# Fitting a nanobody to a helical patch on an ant COX assembly protein

How do you bind a surface that is both greasy and positively charged? The helical site considered here, on the COX assembly mitochondrial protein of ants (Formicidae), mixes leucine, isoleucine, methionine and phenylalanine with arginine and lysine. A binder has to cover the nonpolar side chains without stranding the charged ones away from water. All structures here are predictions, and every outcome comes from scoring those modelled interfaces, not from measurement.

The target sequence is: MKRFVLVYIFTVISGDPNDRSLRKVEKDVLIPKLMREITRAEKCANEVNDFNECCVNFGLRMIIKCRKENAQMKTCMEKWYYNDDFIKECTEQYLNERSEYRRTGIPKKGRNKRLETSL

The starting nanobody (VHH) is: QVQLQESGGGVVGPGGSLRLACAFSGRGFRNKVMAWFRQTPGEERDFVAAISSDGRLTSYGDFVEGRFTITRDNAKNTVNLQMNFLKPEDTADYYCAAALITSLDVRIDYWGQGTQVTVSS

Predicted starting complex, target first:
């Protein structure tokens, strides 16, 4: 499955660097994945940290002890997931990264290896 | 769909033992944290015990004081609660629960119907 998905994604993101159109998998999978990563790392970082600290502190009791922290994190993430300006920002970031890859053949290293490791 | 069915409740004297069982039917048992709670009339449900999906971690409510043991059998989709040295204050309805724990979500998805444990002198 991972090998097939990687081959499919490489064929989807290859092509004309100047093309700004999006395929269904880009709209439905790749851009939402980028949004989730930015939301967790930047927009909702405090809420994520508060929840993670609670889970570490309580272990399996987190199912009763960390419900408030979990709800706060989920509310923050849901807010950004439906934020139209954020969706547009992430779509633009995705397209710019795709265009650079199509132009140079060089994938974004480090922070953006999600397609190769998270599948 | 997913159902939890408890068994093994009953009446026992102080100092006695009971073994509760919870049968999980449906998909996804191996991905669930399983737990036991108990409830007396007019009270909130109290946490009794939990066991991780792979069975490597357990947690117990403070009142357990080493008297209860939670185990799971992932081949049979069952969870057990061995209760030893029972006291009258252990009298309650005992509920099996299945919980989801991920990096994004912590919730109890399913509850059983409960089984009554009565400890009387």
């Amino acid at each position: 499955m991972k090998r097939f998905v990687l081959v499919y994604i490489f064929t989807v993101i290859s092509g004309d660097p100047n093309d700004r159109s999006l395929r269904k998998v880009e709209k439905d999978v790749l851009i939402p994945k980028l949004m989730r990563e930015i939301t967790r790392a930047e927009k909702c970082a405090n809420e994520v940290n508060d929840f993670n600290e609670c889970c570490v502190n309580f272990g399996l009791r987190m199912i009763i002890k960390c419900r408030k922290e979990n709800a706060q994190m989920k509310t923050c993430m849901e807010k950004w997931y439906y934020n139209d300006d954020f969706i547009k920002e992430c779509t633009e970031q995705y397209l710019n990264e795709r265009s650079e890859y199509r132009r140079t053949g060089i994938p974004k290293k480090g922070r953006n290896k999600r397609l190769e490791t998270s599948l | 769909q997913v159902q939890l069915q408890e068994s093994g409740g009953g009446v026992v004297g102080p100092g006695g033992s009971l073994r509760l069982a919870c049968a999980f039917s449906g998909r996804g048992f191996r991905n669930k944290v399983m737990a036991w709670f108990r409830q007396t009339p007019g009270e909130e449900r109290d946490f009794v015990a939990a066991i991780s999906s792979d069975g490597r971690l357990t947690s117990y409510g403070d009142f357990v004081e080493g008297r209860f043991t939670i185990t799971r059998d992932n081949a049979k989709n069952t969870v057990n609660l061995q209760m030893n040295f029972l006291k009258p204050e252990d009298t309650a309805d005992y509920y099996c629960a299945a919980a989801l724990i991920t990096s994004l979500d912590v919730r109890i998805d399913y509850w059983g119907q409960g089984t009554q444990v009565t400890v009387s002198s």

Numbering runs sequentially along each chain and follows no antibody scheme. In the starting model, binder V33, A50 and S52 gather around target L60. Framework F37 and F47 cover target I64, while binder Y60 and D62 hold target R61 through a backbone hydrogen bond and a salt bridge. CDR3 spans the rest, from target M62 and I63 to R40 and K74. Each step changes the best design so far and is compared with it.

## Step 1: A99M+T102L

With A99M+T102L, predicted binding is much weaker. In the starting CDR3, A99 rests against target I63 and T102 only grazes target F51. The variant cannot be placed reliably, so its contacts are unknown. Methionine may be too long for the space alanine occupies, but the two replacements cannot be judged separately.

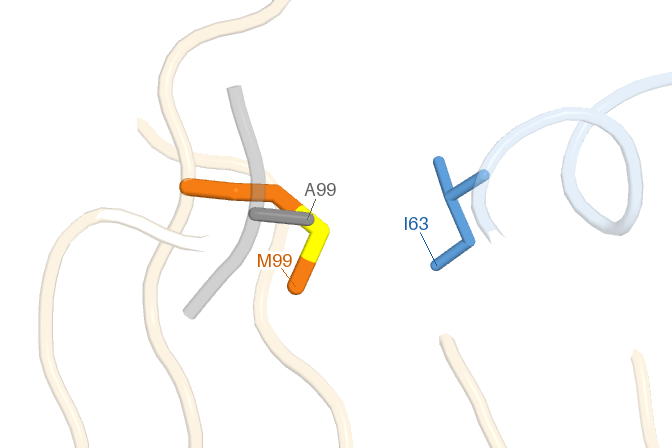
A99M beside target I63, with the old side chain in gray, the new one in orange and the target in blue. Each close-up shows one of several predicted models, with close polar atoms joined by dashes; the text follows the consensus of the predictions, so the two can differ.

## Step 2: T102Y+D105W

T102Y+D105W is computed to be strongly unfavorable. Binder D105 lies against target K74 and forms a salt bridge with it, which tryptophan cannot do. Tyrosine adds another large ring near target F51. No dependable binding mode emerges, and either the lost charge or the added bulk could be responsible.

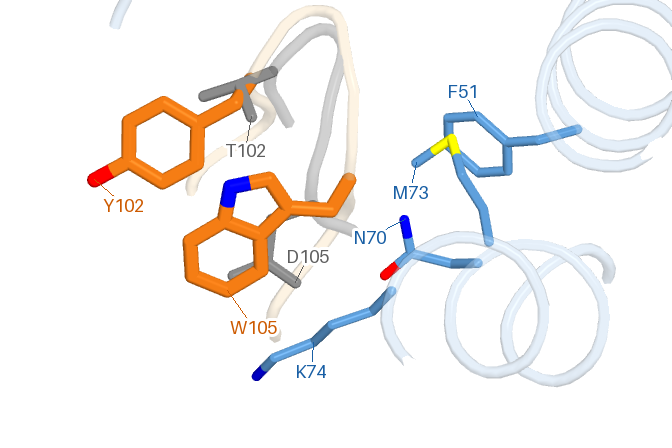
D105W and T102Y with target F51, N70, M73 and K74.

## Step 3: T58G+I101K

T58G+I101K is expected to reduce affinity. Binder position 58 brushes target L60 both before and after. Binder I101, however, touches target M62 and I63, and lysine keeps only M62. Binder R107 also ends up near the like-charged target K74. Poorer packing and extra positive charge against a basic surface are plausible costs.

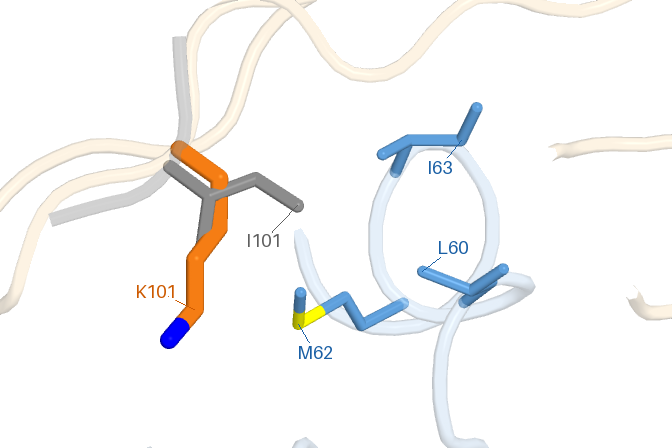
I101K with target L60, M62 and I63.

## Step 4: L57W+D105S

The L57W+D105S variant is predicted to bind far more weakly, and its position on the target is uncertain. Serine is small, so crowding at binder position 105 is unlikely, but it cannot supply the salt bridge to target K74. Tryptophan in CDR2, where L57 only skims target L60, could also contribute.

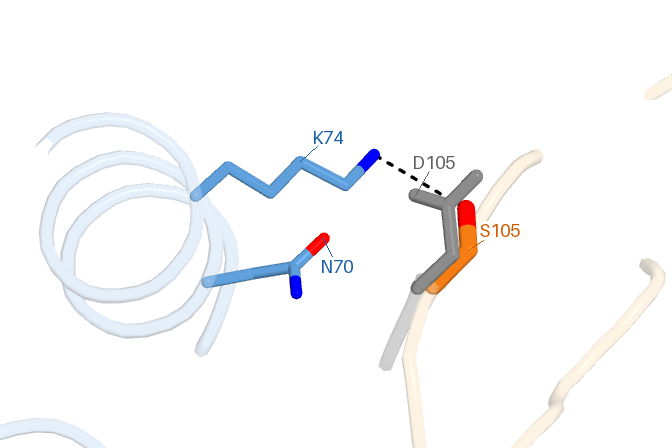
D105S with target N70 and K74.

## Step 5: T58S+I101V+S103Y+D105Y

T58S+I101V+S103Y+D105Y is far inferior by the score. It trims the binder side chain lying on target M62 and I63, removes the acid facing K74, and puts a ring where binder S103 lightly meets target R40, F51 and M73. With so many changes and no trustworthy complex, the cause stays open.

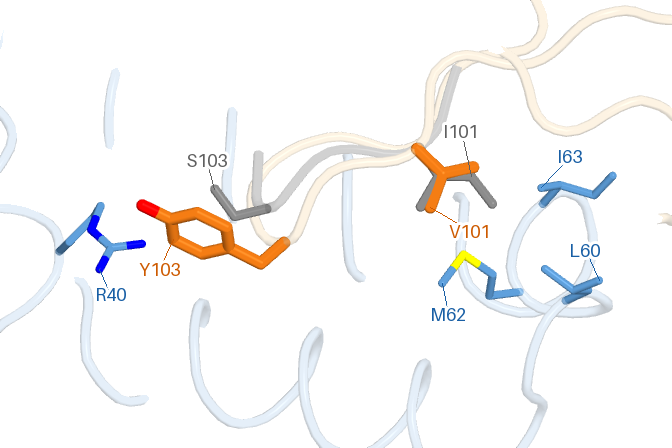
S103Y and I101V with target R40, L60, M62 and I63.

## Step 6: I51Y+S52P

I51Y+S52P is expected to reduce affinity sharply. Both residues belong to CDR2, where S52 sits against target L60 and I51 hardly reaches it. The variant has no reliable placement. Proline restricts the backbone and tyrosine needs more room, so a distorted CDR2 is one possible explanation.

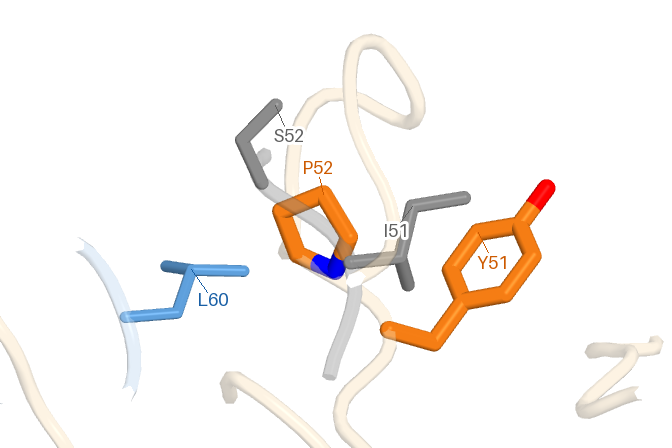
S52P and I51Y beside target L60.

## Step 7: S52L+I101D

Predicted binding is much weaker for S52L+I101D, whose modelled complex is too uncertain to read. An acid might seem suited to a basic target, but binder position 101 faces the nonpolar target residues M62 and I63, where aspartate would probably shed water without finding a partner. Leucine may also crowd target L60.

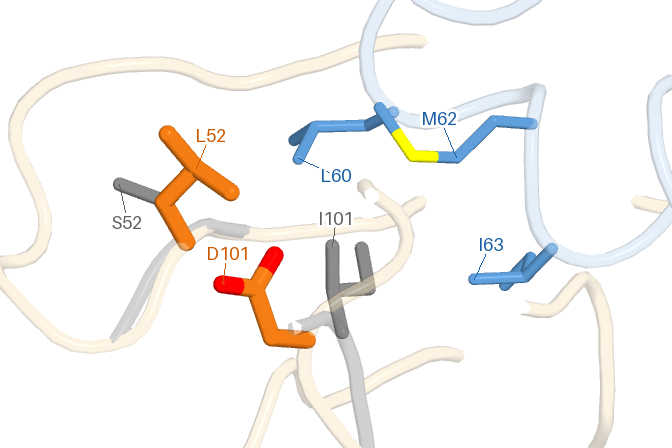
I101D and S52L laid onto the earlier design's pose, with target L60, M62 and I63.

## Step 8: S59Y+A99H

S59Y+A99H is computed to be highly unfavorable, so the starting sequence remains the best design so far. Binder S59 makes only glancing contact with target L60 and R61, and the new contacts cannot be assigned. As in step 1, a much larger residue at binder position 99 accompanies the loss, suggesting limited room beside target I63.

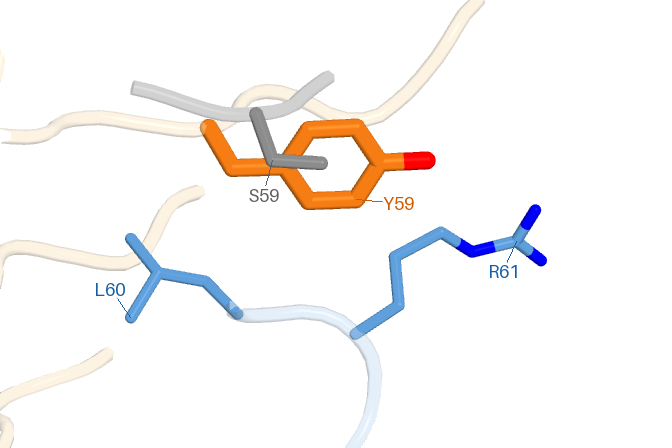
S59Y with target L60 and R61.

## Step 9: V33T+V106I

V33T+V106I is expected to enhance affinity, and both replacements are carried forward. Binder V106 contacts target F51, M62 and I63. Isoleucine in this model meets F51, M62, C66 and N70, keeping the backbone hydrogen bond to N70. In CDR1, threonine touches target L60 more lightly than valine does. Better filling of the nonpolar hollow by isoleucine's extra carbon is a reasonable inference, although neither replacement is tested alone.

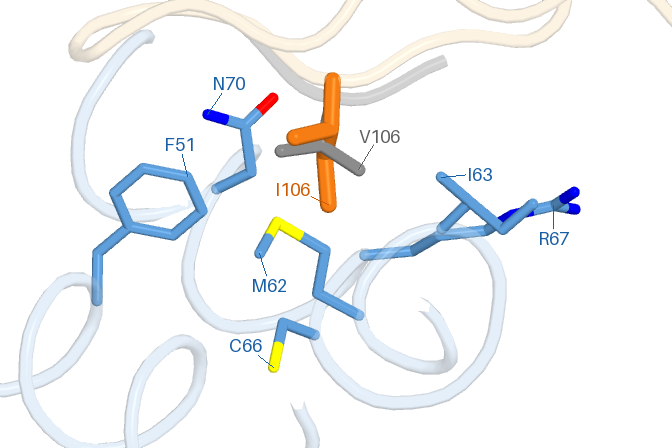
V106I with target F51, M62, I63, C66, R67 and N70.

## Step 10: A99V+L104D

The A99V+L104D variant is predicted to bind more tightly and becomes the best design so far. Binder L104 lies against target R40 and M77. Aspartate trades that packing for salt bridges to target R36 and R40, while retaining the backbone hydrogen bond to N70. Binder V99 stays on target I63, so a modest enlargement fits there.

Nearby, binder S103 gains hydrogen bonds to target R36 and R40, and binder D105 settles against target K74. Binder F37, F47 and S52 lose contact with target I63, R61 and L60, respectively. The new charge pairing may outweigh those losses, though valine could share the credit.

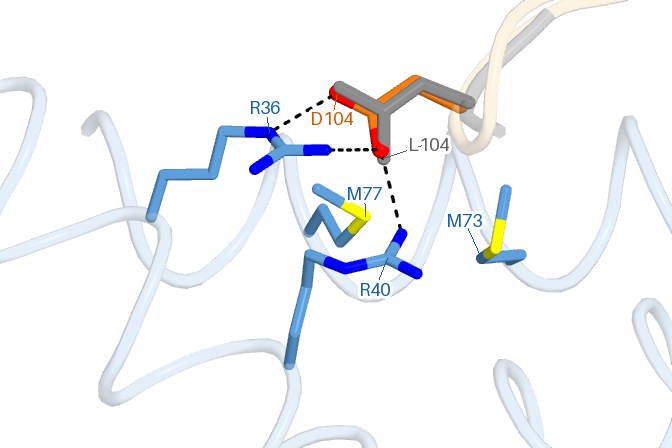
L104D with target R36, R40, M73 and M77.

## Step 11: S103D+I106Y

S103D+I106Y is far inferior by the score. In the best design so far, binder I106 nestles among target F51, M62 and I63, with backbone hydrogen bonds to R67 and N70. Tyrosine may be too large for that space. Aspartate replaces the serine bonded to target R36 and makes a run of three acids in CDR3. No credible complex is available to distinguish these effects.

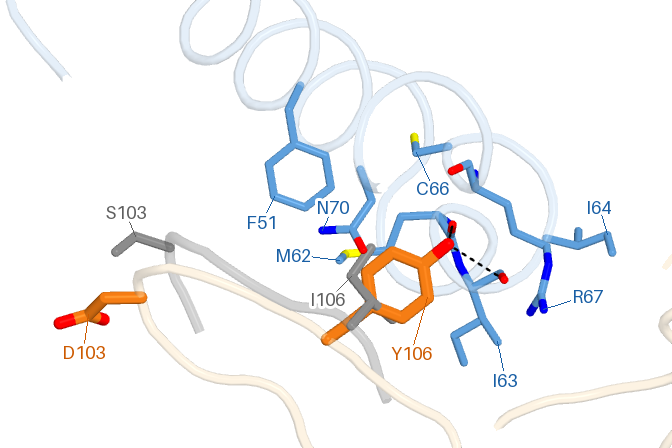
I106Y and S103D with target residues including F51, M62, I63, R67 and N70.

## Step 12: N31T+S103P

N31T+S103P leaves predicted binding about the same and is not kept. Position 31 in CDR1 makes no persistent target contact with either residue. Proline at binder position 103 gives up serine's hydrogen bond to target R36 but preserves the backbone bond to R40, which suggests that the hydroxyl is dispensable.

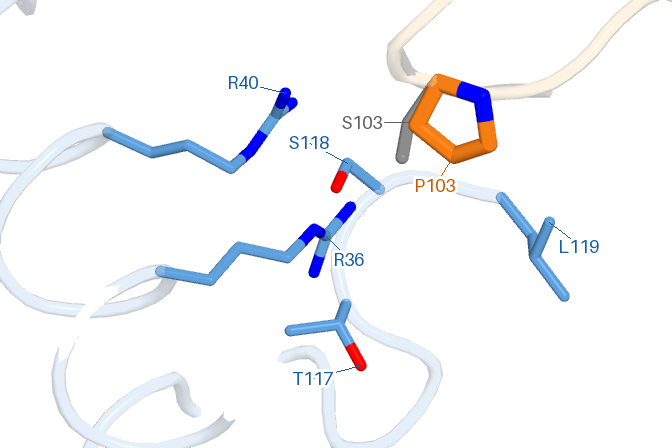
S103P with target R36, R40 and the terminal residues T117, S118 and L119.

## Step 13: S59D+I106Y

S59D+I106Y is expected to reduce affinity greatly, and again no reliable complex results. Binder S59 now lies against target L60, an unpromising neighbor for an acid. Since I106Y has accompanied large losses with different partners, an oversized ring in the hollow by target F51 and M62 is the simplest shared explanation.

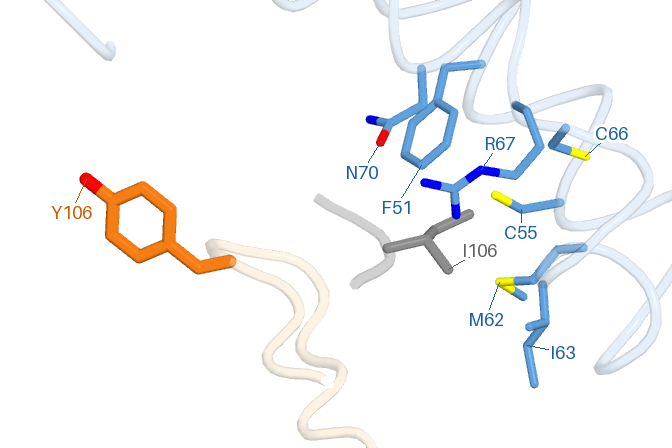
I106Y laid onto the earlier design's pose, with target residues including F51, C55, M62 and C66.

## Step 14: L57M+T58I+I101R+S103A

L57M+T58I+I101R+S103A is computed to be unfavorable. Binder M57 adds target G59 to its L60 contact, position 58 stays marginal, and R101 still meets target M62. Alanine loses the hydrogen bonds that binder S103 makes to target R36 and R40. Binder T33 and S59 gain contacts with target L60, as does binder F47 with target R61, yet these do not compensate. The lost R40 bond and the added positive charge are both plausible causes.

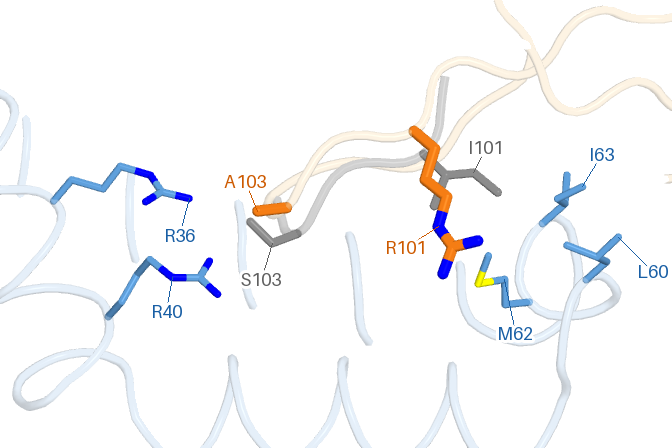
S103A and I101R with target R36, R40, L60, M62 and I63.

## Step 15: I101V+D105P

With I101V+D105P, predicted binding is far weaker. Valine shortens the binder side chain facing target M62, while proline removes the charge paired with target K74 and constrains the loop. The variant's placement is too doubtful to show which matters more.

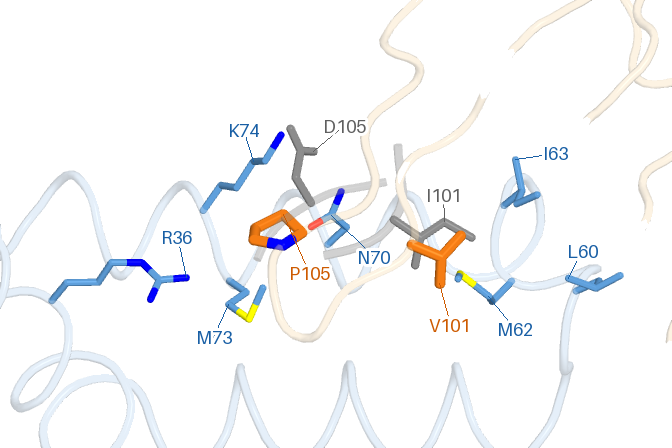
D105P and I101V with target residues including M62, I63, N70 and K74.

## Step 16: T33G+D105E

T33G+D105E is markedly inferior by the score. Glutamate keeps both the packing and the salt bridge with target K74, while glycine loses threonine's faint contacts with target L60 and I63. Binder I108 gains contact with target I63, and binder I106 loses its backbone hydrogen bond to target R67. These small shifts do not readily explain so large a drop. The longer acid may displace CDR3, or glycine may loosen CDR1.

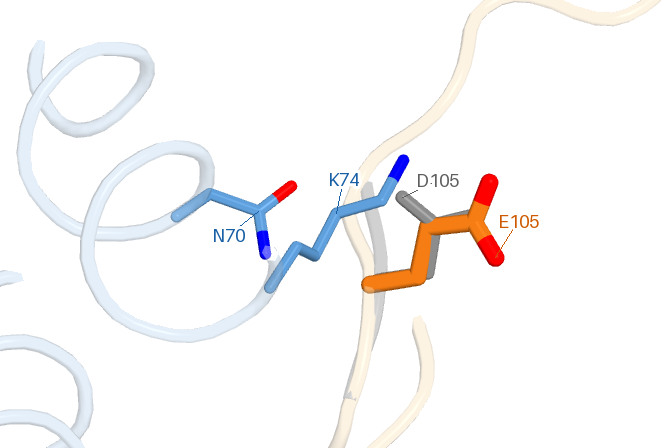
D105E with target N70 and K74.

## Step 17: K32Y+S53R+L57E+S103P

The K32Y+S53R+L57E+S103P variant is predicted to bind more tightly, and all four replacements are kept. Binder positions 32 and 53 have no lasting target contact before or after, and E57 lies against target L60 as leucine does. Binder P103 again loses the bond to target R36 and retains the one to R40. Target N70 now hydrogen bonds with binder D105 in place of the D104 backbone.

The contacts do not clearly explain the gain. Proline may stiffen CDR3, but it brings no net benefit alongside N31T in step 12, so the other replacements probably contribute.

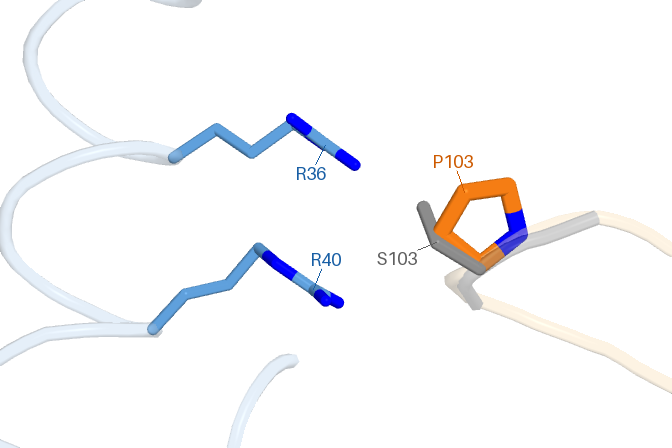
S103P with target R36 and R40.

## The resulting design and what the target favors

The best design overall comes from step 17 and carries K32Y+V33T+S53R+L57E+A99V+S103P+L104D+V106I. Its predicted binding is much stronger than that of the starting nanobody, although confidence in the modelled interface is only moderate.

Its sequence is: QVQLQESGGGVVGPGGSLRLACAFSGRGFRNYTMAWFRQTPGEERDFVAAISRDGRETSYGDFVEGRFTITRDNAKNTVNLQMNFLKPEDTADYYCAAVLITPDDIRIDYWGQGTQVTVSS

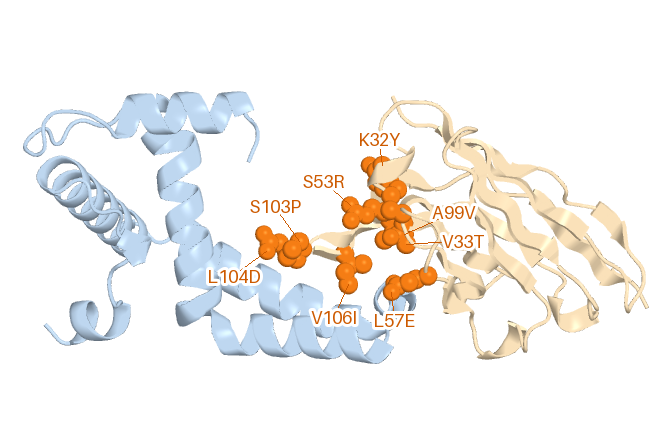
The final complex, with the target in pale blue, the binder in pale orange and the side chains that differ from the start as orange spheres.

The predictions favor a CDR3 that matches each part of the site separately. On the charged side, that means aspartate at binder position 104 for target R36 and R40, and aspartate at 105 for target K74 and N70. Serine or proline at binder position 103 preserves the backbone bond to target R40. On the nonpolar side, they favor compact aliphatic residues: binder V99 against target I63, I101 against target M62, and I106 among target F51, M62 and I63. Outside CDR3, binder F37 and F47 cover target I64, A50 and E57 meet target L60, and Y60 and D62 hold target R61.

Because replacements always come in groups, the warnings are inferences. The predictions disfavor large residues at binder position 99, tyrosine at 106, a charged or shorter side chain at 101, and proline or leucine at 52. Every variant that replaces binder D105, even with glutamate, is predicted to bind far more weakly. The favored pattern is short acids facing the target's arginines and lysine, with moderately sized nonpolar side chains over its hydrophobic patch.